Designing a nanobody against a helical face of Armadillo repeat-containing protein 7

The chemical problem here is a mixed surface. Our target is Armadillo repeat-containing protein 7 from Brachionus, and the site is built mostly from helices. Greasy side chains such as Leu99, Leu133, Phe141, Leu189, Phe191 and Leu192 sit among acids (Glu130, Glu144, Glu147, Glu148) and bases (Arg104, Lys184, Arg185, Lys195). A binder has to cover the grease and still answer charges of both signs.

The target sequence is: MFSTPGSLSKRTGKADLNRYAYLKELVQEYKSTNVSIEKKEQVLANLGNFAYDPINYEYFRRLNILDIFMENLLLFQENKNLNLKILHFSIAAICNLCLDPKNRDYLIKNNLANLIPNCLSIQPINENVEIVLNVLTIIVFLTENIEEGSNESVEETKCQILNFKNDRVNFKSLIYELSHSANKRISNLAFLILKNLNLT

Our binder is a nanobody, numbered sequentially along its chain. It starts as: QVQLQESGGGLVQAGGSLRLSCAVSGITDDSAVLYWYRQAPGKQRELVAIIIDGIPPKYADSAKGRFTISRDNTKNTVYLQMDNLKPEDTAVYYCNAYYNGQRYWGQGTQVTVSS

Predicted starting complex, target first:
């Protein structure tokens, strides 16, 4: 049973302390042995709800919660049969977190950003529009900061997004295809990414 | 032709509220990426909020639950509701759209928050 932030606040008298402790309990529950898929879904959905509020981002960094979401993207890359609810919750949470430059910097510094474009291999795209929009939005957030970084930082970000180091994913081909999507929200975001990366 | 015009800026005392409006013309569907930026004197322009139809709006840390971006498609208007304003919110606020391969900026509206 999960405690709510309000429940913890009433018992301890401080909202910030209660929220950190609550998020820590969620992380411990998620990482516990023998946790069911349904429980993992519930915890991820709950953590994702806190990702909408930037006041929680320092707590998320202290608890390494972004790593939880990124590990699910890695599992998706390794096993296409992963529960799509887990993938969707993780991507949506990452999208919320990536508006914060500290969270973007974390992904780049730890060489994790390449897991984001790999999620565009999801098929069929027209049945996964929300996931695709969130993935493209994360890439927009990551590529719009290229203009403000150093030359080395800009090249590392580009390499991670385009997978130049690995050649495992033809990201340029996927993005060009998406830029011609009948879904105008997808095509507009994909073309913005192409412009941000100077690939137009 | 896409055009953006901000309004609703002004002088307000700390703790007060303002609602900024961005009248959008030339965008005929829901595909645009719509932004609010701000630029304080001597500072770099910074993102405040972004709205993309189909996913929840996103906010920079500086907006910290005090600002709300919204879109009214019947009026072709993007809003930024700013509550509990602080002197550090003093800046020129810009509306921005990315649409059909082009980025468009408004002229900006000044917000000044006095102590």
């Amino acid at each position: 049973m999960f405690s709510t932030p309000g429940s913890l606040s009433k018992r301890t008298g401080k909202a910030d302390l209660n929220r950190y402790a609550y998020l820590k309990e969620l992380v411990q529950e998620y990482k516990s042995t023998n946790v069911s898929i349904e429980k993992k879904e519930q915890v991820l959905a709950n953590l994702g709800n806190f990702a909408y509020d930037p006041i929680n981002y320092e707590y998320f960094r202290r608890l390494n919660i972004l790593d939880i979401f990124m590990e699910n993207l890695l599992l998706f890359q390794e096993n296409k049969n992963l529960n799509l609810k887990i993938l969707h919750f993780s991507i949506a949470a990452i999208c919320n977190l990536c508006l914060d430059p500290k969270n973007r910097d974390y992904l780049i510094k730890n060489n994790l950003a390449n897991l984001i474009p790999n999620c565009l291999s999801i098929q069929p795209i027209n049945e996964n529009v929300e996931i695709v929009l969130n993935v493209l939005t994360i890439i927009v957030f990551l590529t719009e900061n290229i203009e403000e970084g150093s030359n080395e930082s800009v090249e590392e970000t580009k390499c991670q997004i385009l997978n130049f180091k690995n050649d495992r994913v033809n990201f340029k081909s996927l993005i060009y295809e998406l830029s011609h999507s009948a879904n105008k929200r997808i095509s507009n975001l994909a073309f913005l990414i192409l412009k941000n990366l100077n690939l137009t | 032709q896409v055009q953006l015009q901000e309004s609703g800026g002004g002088l307000v005392q700390a703790g007060g509220s303002l609602r900024l409006s961005c009248a959008v013309s030339g965008i005929t569907d829901d595909s645009a990426v719509l932004y609010w930026y701000r630029q304080a004197p001597g500072k770099q322009r910074e993102l405040v909020a972004i709205i993309i139809d189909g996913i929840p709006p996103k906010y920079a840390d500086s907006a910290k639950g005090r600002f709300t971006i919204s879109r009214d498609n019947t009026k072709n208007t993007v809003y930024l509701q700013m509550d509990n304003l602080k002197p550090e919110d003093t800046a020129v606020y810009y509306c921005n759209a990315y649409y059909n391969g082009q980025r468009y900026w408004g002229q900006g509206t000044q917000v000044t928050v006095s102590s």

In the starting model, the first binding loop, CDR1, places Asp29 against target Lys184 and Asp30 against target Arg185. CDR2 lays Ile50, Ile52 and Ile55 along target Phe141 and Thr137, while CDR3 brings Tyr98 to target Asn188, Leu192 and Lys195. Structures and outcomes alike are computed, not measured: each effect comes from comparing how a structure prediction model scores the interfaces. Whether any of these designs really binds is unknown.

Round one is Y98M, in CDR3. The tyrosine packs against target Asn188, Leu192 and Lys195, and its backbone hydrogen-bonds to Asn188. With methionine, the nanobody is predicted to bind far more weakly, so the incumbent stays. The model no longer settles on a placement, which leaves no new contacts to read. Probably the flexible, non-aromatic methionine is a poor substitute for a flat ring on this patch.

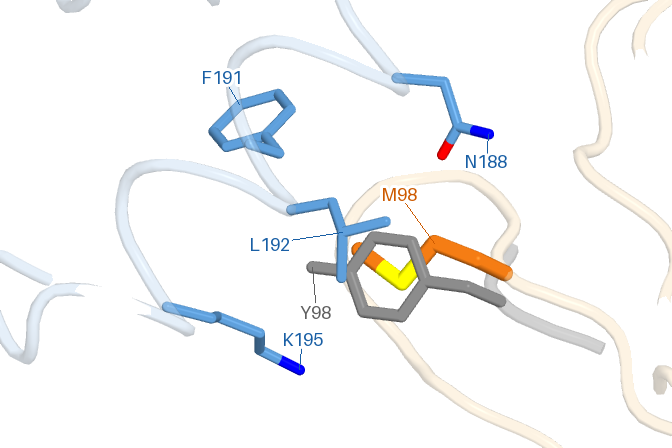
Y98M, with the old side chain in gray, the new one in orange and target residues Asn188, Phe191, Leu192 and Lys195 in blue. Each close-up shows one of several predicted models, with close polar atoms joined by dashes; only those that persist from model to model count as bonds in the text.

Round two pairs D30W in CDR1 with Y98I in CDR3. Asp30 packs on target Arg185; Tyr98 has the contacts we have just seen. Together the replacements are predicted to impair binding severely, and the incumbent is kept. Again there is no reliable placement to interpret. Isoleucine, like methionine, lacks the ring, which may be part of the trouble, but the bulky Trp30 arrives at the same time and we cannot divide the blame.

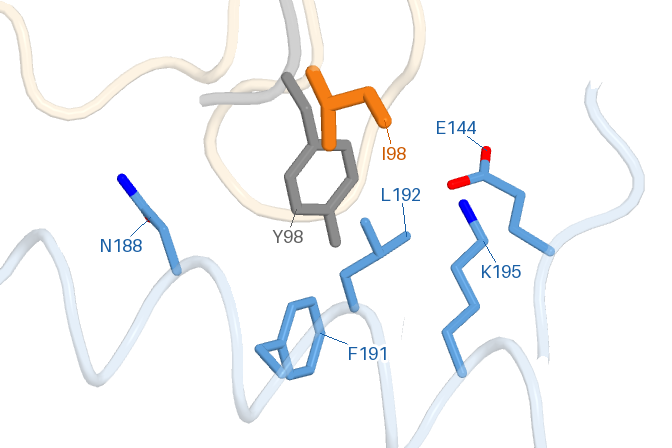
Y98I, shown with target residues Glu144, Asn188, Phe191, Leu192 and Lys195.

Round three is D30N alone. The old aspartate lies against target Arg185. The asparagine version is predicted to bind more tightly, and it becomes the incumbent. Asn30 still packs on Arg185, and binder Ile55 picks up target Asn134. These contacts don't explain the gain: on charge alone, we might expect an acid beside an arginine to be the better choice.

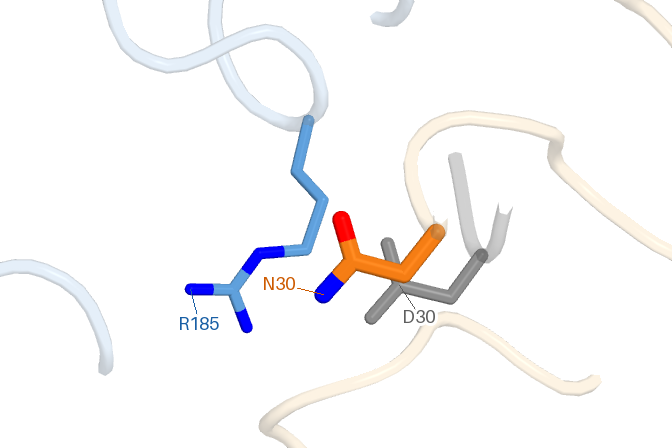
D30N, shown with target residue Arg185.

Round four is Y59S, in CDR2. Tyr59 only grazes target Leu99, at the margin of the interface. This replacement leaves predicted binding about where it was, and the incumbent stands. Ser59 makes the same glancing contact. The likely reading is that a side chain with so little to do can shrink at little cost.

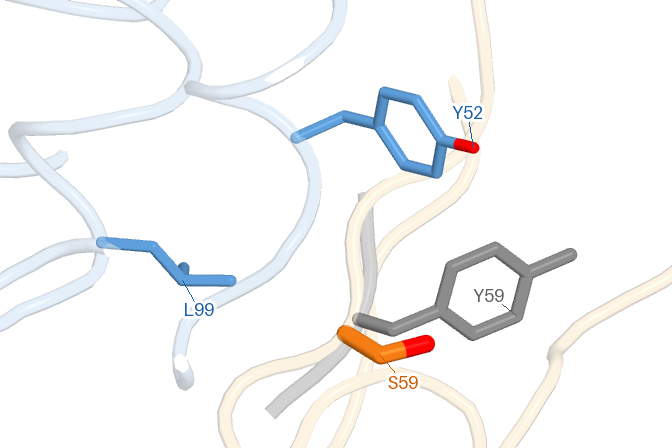
Y59S, shown with target residues Tyr52 and Leu99.

Round five is N100L, in CDR3. The backbone of Asn100 hydrogen-bonds to target Asn188. Leucine is predicted to impair binding, so we carry on from the incumbent. The backbone bond survives, while binder Asp61, some way off, loses its packing on target Pro54. The contacts give no clear cause; perhaps a polar side chain simply suits this spot better than a greasy one that finds no partner.

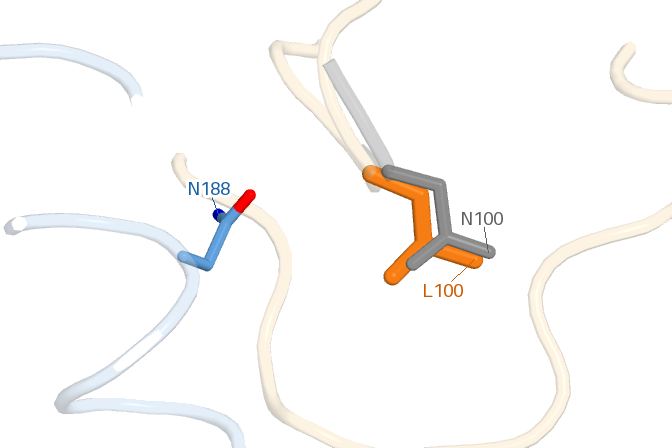
N100L, shown with target residue Asn188.

Round six is D29G, in CDR1. Asp29 carries a negative charge towards target Lys184, a salt bridge in the starting model but only a light touch in the incumbent. Without that side chain, the design is predicted to bind far more weakly, and the incumbent holds. The model offers no dependable placement. Losing the one acid that faces Lys184 is a plausible reason.

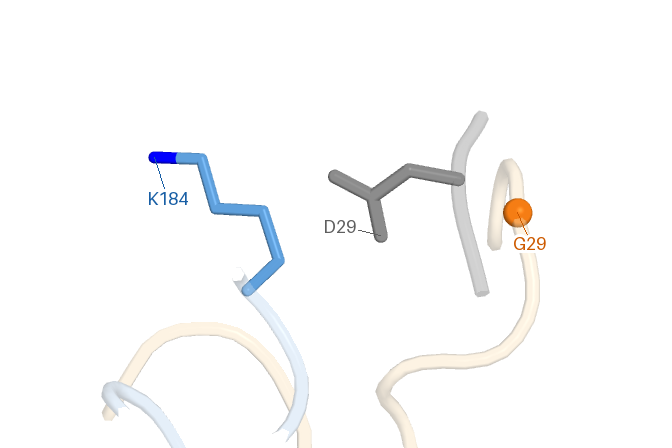
D29G, shown with target residue Lys184.

Round seven brings two replacements in CDR2, I50Y and G54Y. Ile50 packs on target Phe141, and Gly54 just brushes target Glu130 and Arg185. The pair is predicted to impair binding badly, and the incumbent remains. No trustworthy placement emerges. Two large rings entering where smaller residues sat may not fit against the helices, though we can't say which ring matters more.

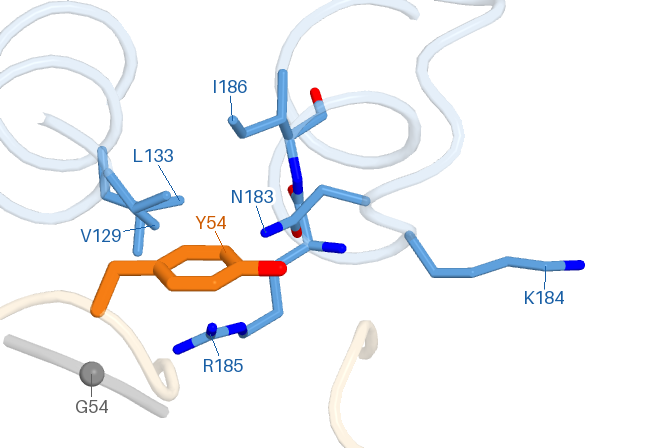
G54Y, with the variant laid onto the earlier design's pose, shown with target residues Val129, Leu133, Asn183, Lys184, Arg185 and Ile186.

Round eight joins D53E and I55V, also in CDR2. Asp53 makes a salt bridge with target Arg185 and a backbone hydrogen bond to it; Ile55 packs on target Glu130, Leu133 and Asn134. The double variant is predicted to bind more weakly, and the incumbent is unchanged. The whole binder shifts. Glu53 keeps the backbone bond but not the salt bridge, Val55 now meets Thr137, and binder Ile50 leaves Phe141. The lost salt bridge is a likely contributor, but the two replacements are not separated.

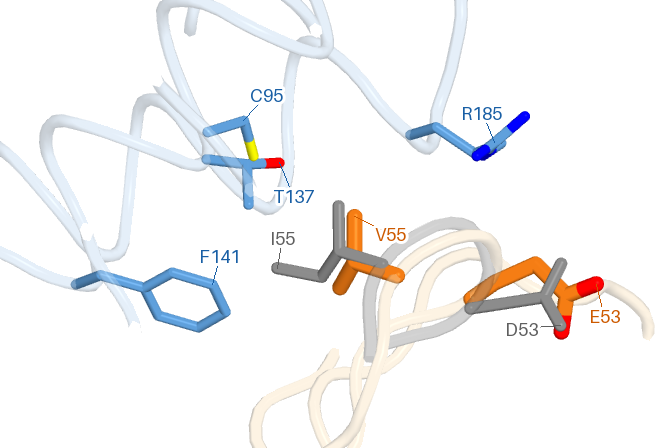
I55V and D53E, with the old binder laid onto the new pose, shown with target residues Cys95, Thr137, Phe141 and Arg185.

Round nine takes S31F and Y35F together, both in CDR1. Ser31 packs on target Lys184 and Arg185 and hydrogen-bonds through its backbone to Asn188; Tyr35 hydrogen-bonds to target Glu144. The pair is predicted to bind far more weakly, and the incumbent stays put. With no confident model, we have only the chemistry to go on: Phe35 lacks the hydroxyl that served Glu144. Phe31 may do harm too, and nothing here tells the two apart.

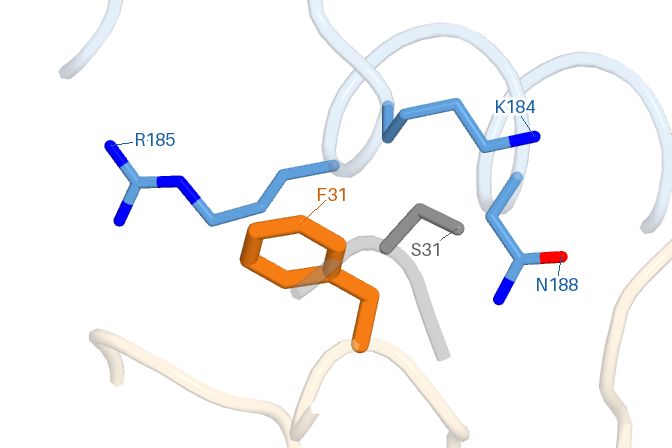
S31F, shown with target residues Lys184, Arg185 and Asn188.

Round ten is V33I, in CDR1, adding a single methylene group. Val33 packs on target Leu189. The larger isoleucine is predicted to impair binding, so the incumbent is retained. Ile33 reaches both Asn188 and Leu189, yet binder Tyr98 loses its backbone hydrogen bond to Asn188. Perhaps the extra bulk nudges CDR3 out of place.

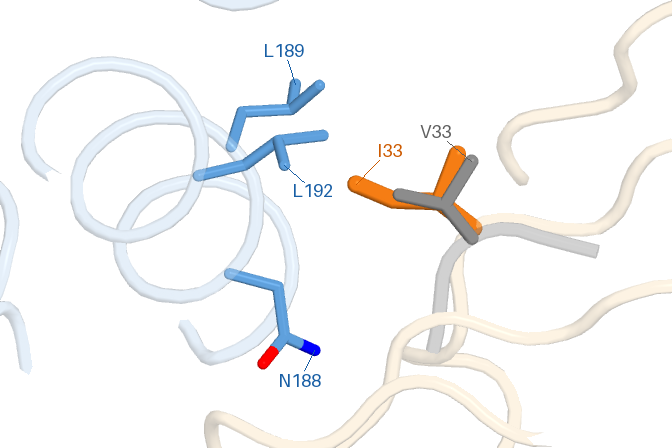
V33I, shown with target residues Asn188, Leu189 and Leu192.

Round eleven changes two CDR3 positions, Y98F and G101F. Tyr98 packs on target Asn188 and Leu192 and keeps its backbone bond to Asn188; Gly101 barely meets Asn188, Phe191 and Lys195. The double variant is predicted to bind more tightly and becomes the incumbent. Phe98 now covers Asn188, Phe191, Leu192 and Lys195, while Phe101 packs on Ser187, Asn188 and Phe191 and adds a backbone hydrogen bond to Asn188. More aromatic surface around Phe191 is the likely benefit, shared between two replacements that were not tried singly.

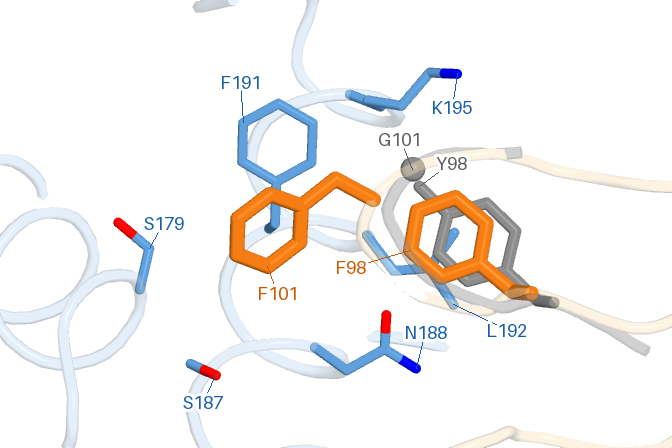
Y98F and G101F, shown with target residues Ser179, Ser187, Asn188, Phe191, Leu192 and Lys195.

Round twelve is I55R, in CDR2. In this incumbent, Ile55 only skims target Leu133, Asn134 and Thr137. Arginine is predicted to improve binding, and it is carried forward. The pose shifts, and Arg55 forms a salt bridge with Glu130, hydrogen-bonds to Asn134 and packs on Leu133 and Thr137. There is a price: Arg55 sits near target Arg185, and Asp53 gives up its salt bridge there. The new pairing with Glu130 probably outweighs this.

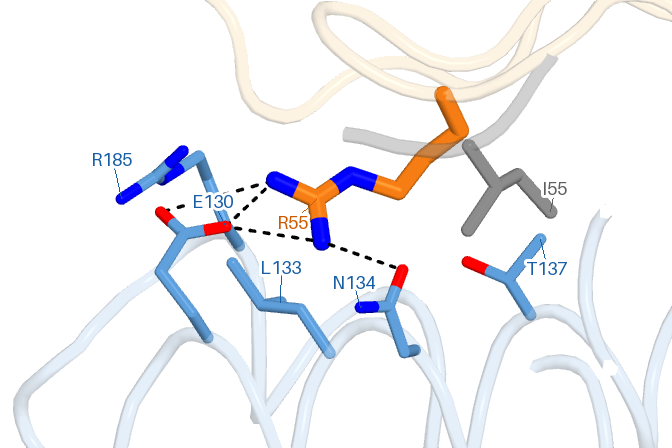
I55R, with the old binder laid onto the new pose, shown with target residues Glu130, Leu133, Asn134, Thr137 and Arg185.

Round thirteen is F101Y, adding one hydroxyl in CDR3. Phe101 packs on target Ser187, Asn188 and Phe191. Predicted binding is essentially unchanged, and the incumbent stays. Tyr101 keeps all those contacts and adds hydrogen bonds to Ser187 and to the backbone of Ser179. Perhaps the cost of pulling the hydroxyl out of water cancels what those bonds return.

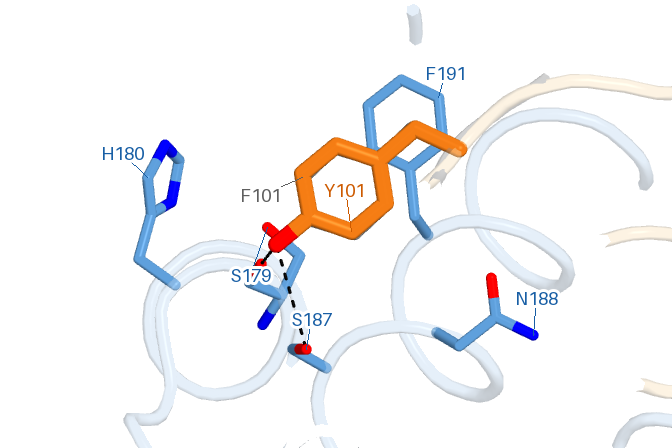
F101Y, shown with target residues Ser179, His180, Ser187, Asn188 and Phe191.

Round fourteen is Y99W, next door in CDR3. Tyr99 hardly reaches target Asn188. The exchange makes no real difference to predicted binding, and the incumbent is kept. Trp99 touches Asn188 just as lightly, so the larger ring seems to find nothing new to cover.

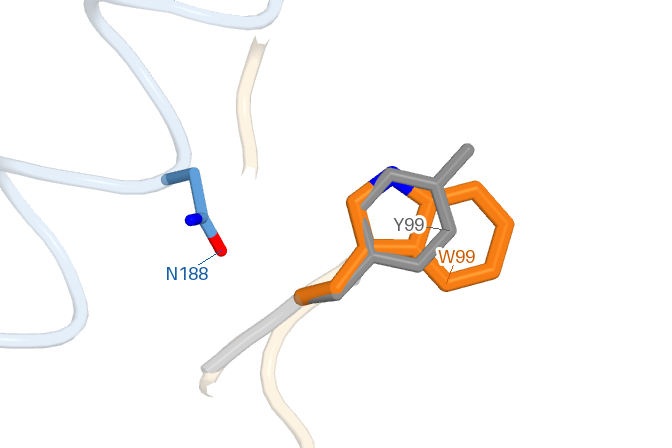
Y99W, shown with target residue Asn188.

Round fifteen combines P57Y in CDR2 with F98Y in CDR3. Pro57 barely contacts target Leu99; Phe98 packs on Asn188, Phe191, Leu192 and Lys195. Together they are predicted to bind more weakly, and the incumbent survives. Tyr57 gains Cys95, Asn96, Thr137 and Phe141, but Tyr98 no longer covers Phe191. The pose also shifts: Asp53 regains Arg185, while Arg55 loses Glu130. That lost salt bridge may weigh most, though neither replacement can be blamed alone.

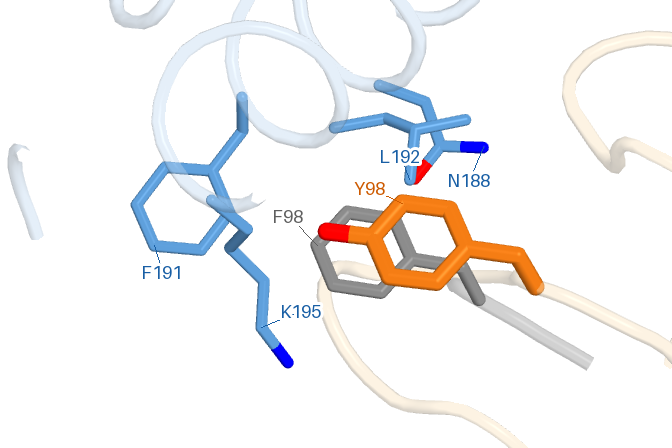
F98Y, shown with target residues Asn188, Phe191, Leu192 and Lys195.

That was the last round. The overall best is the design from round twelve, carrying D30N/I55R/Y98F/G101F, and it is predicted to bind far more tightly than the start.

The final sequence is: QVQLQESGGGLVQAGGSLRLSCAVSGITDNSAVLYWYRQAPGKQRELVAIIIDGRPPKYADSAKGRFTISRDNTKNTVYLQMDNLKPEDTAVYYCNAFYNFQRYWGQGTQVTVSS

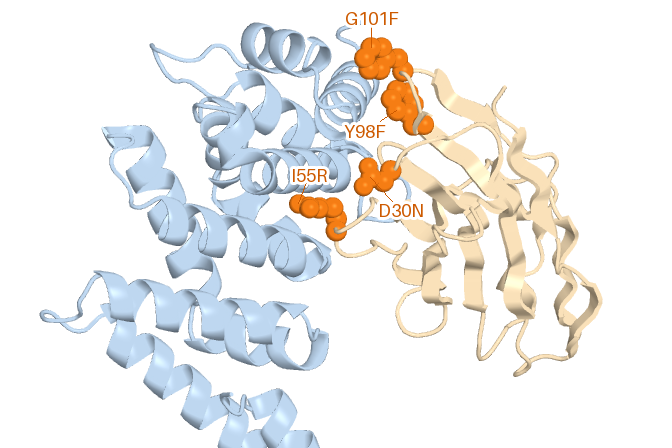
The whole final complex, with the target in pale blue, the binder in pale orange and the side chains that differ from the start as orange spheres.

So what does this target want? In CDR3, the predictions favor an aromatic residue at 98 over target Leu192 and Phe191. Methionine fails there on its own, and phenylalanine looks better than tyrosine, though always in company with another change. At 101, a ring facing Phe191 looks useful, with phenylalanine and tyrosine about equal. Keep Asn100.

In CDR2, position 55 favors a long, positive side chain that can reach Glu130. Retaining Asp53, Ile50 and Gly54 is the cautious choice, since their replacements did poorly but only in pairs.

In CDR1, keep an acid at 29 for Lys184, asparagine at 30 and the compact valine at 33. Ser31 and Tyr35 are best left alone, with the same caveat about pairs. Positions 59 and 99, at the rim, tolerate the changes tried and promise little. Above all, avoid trading away the ring at 98 or the charge at 29, and be wary of adding bulk where the binder already sits close to the helices.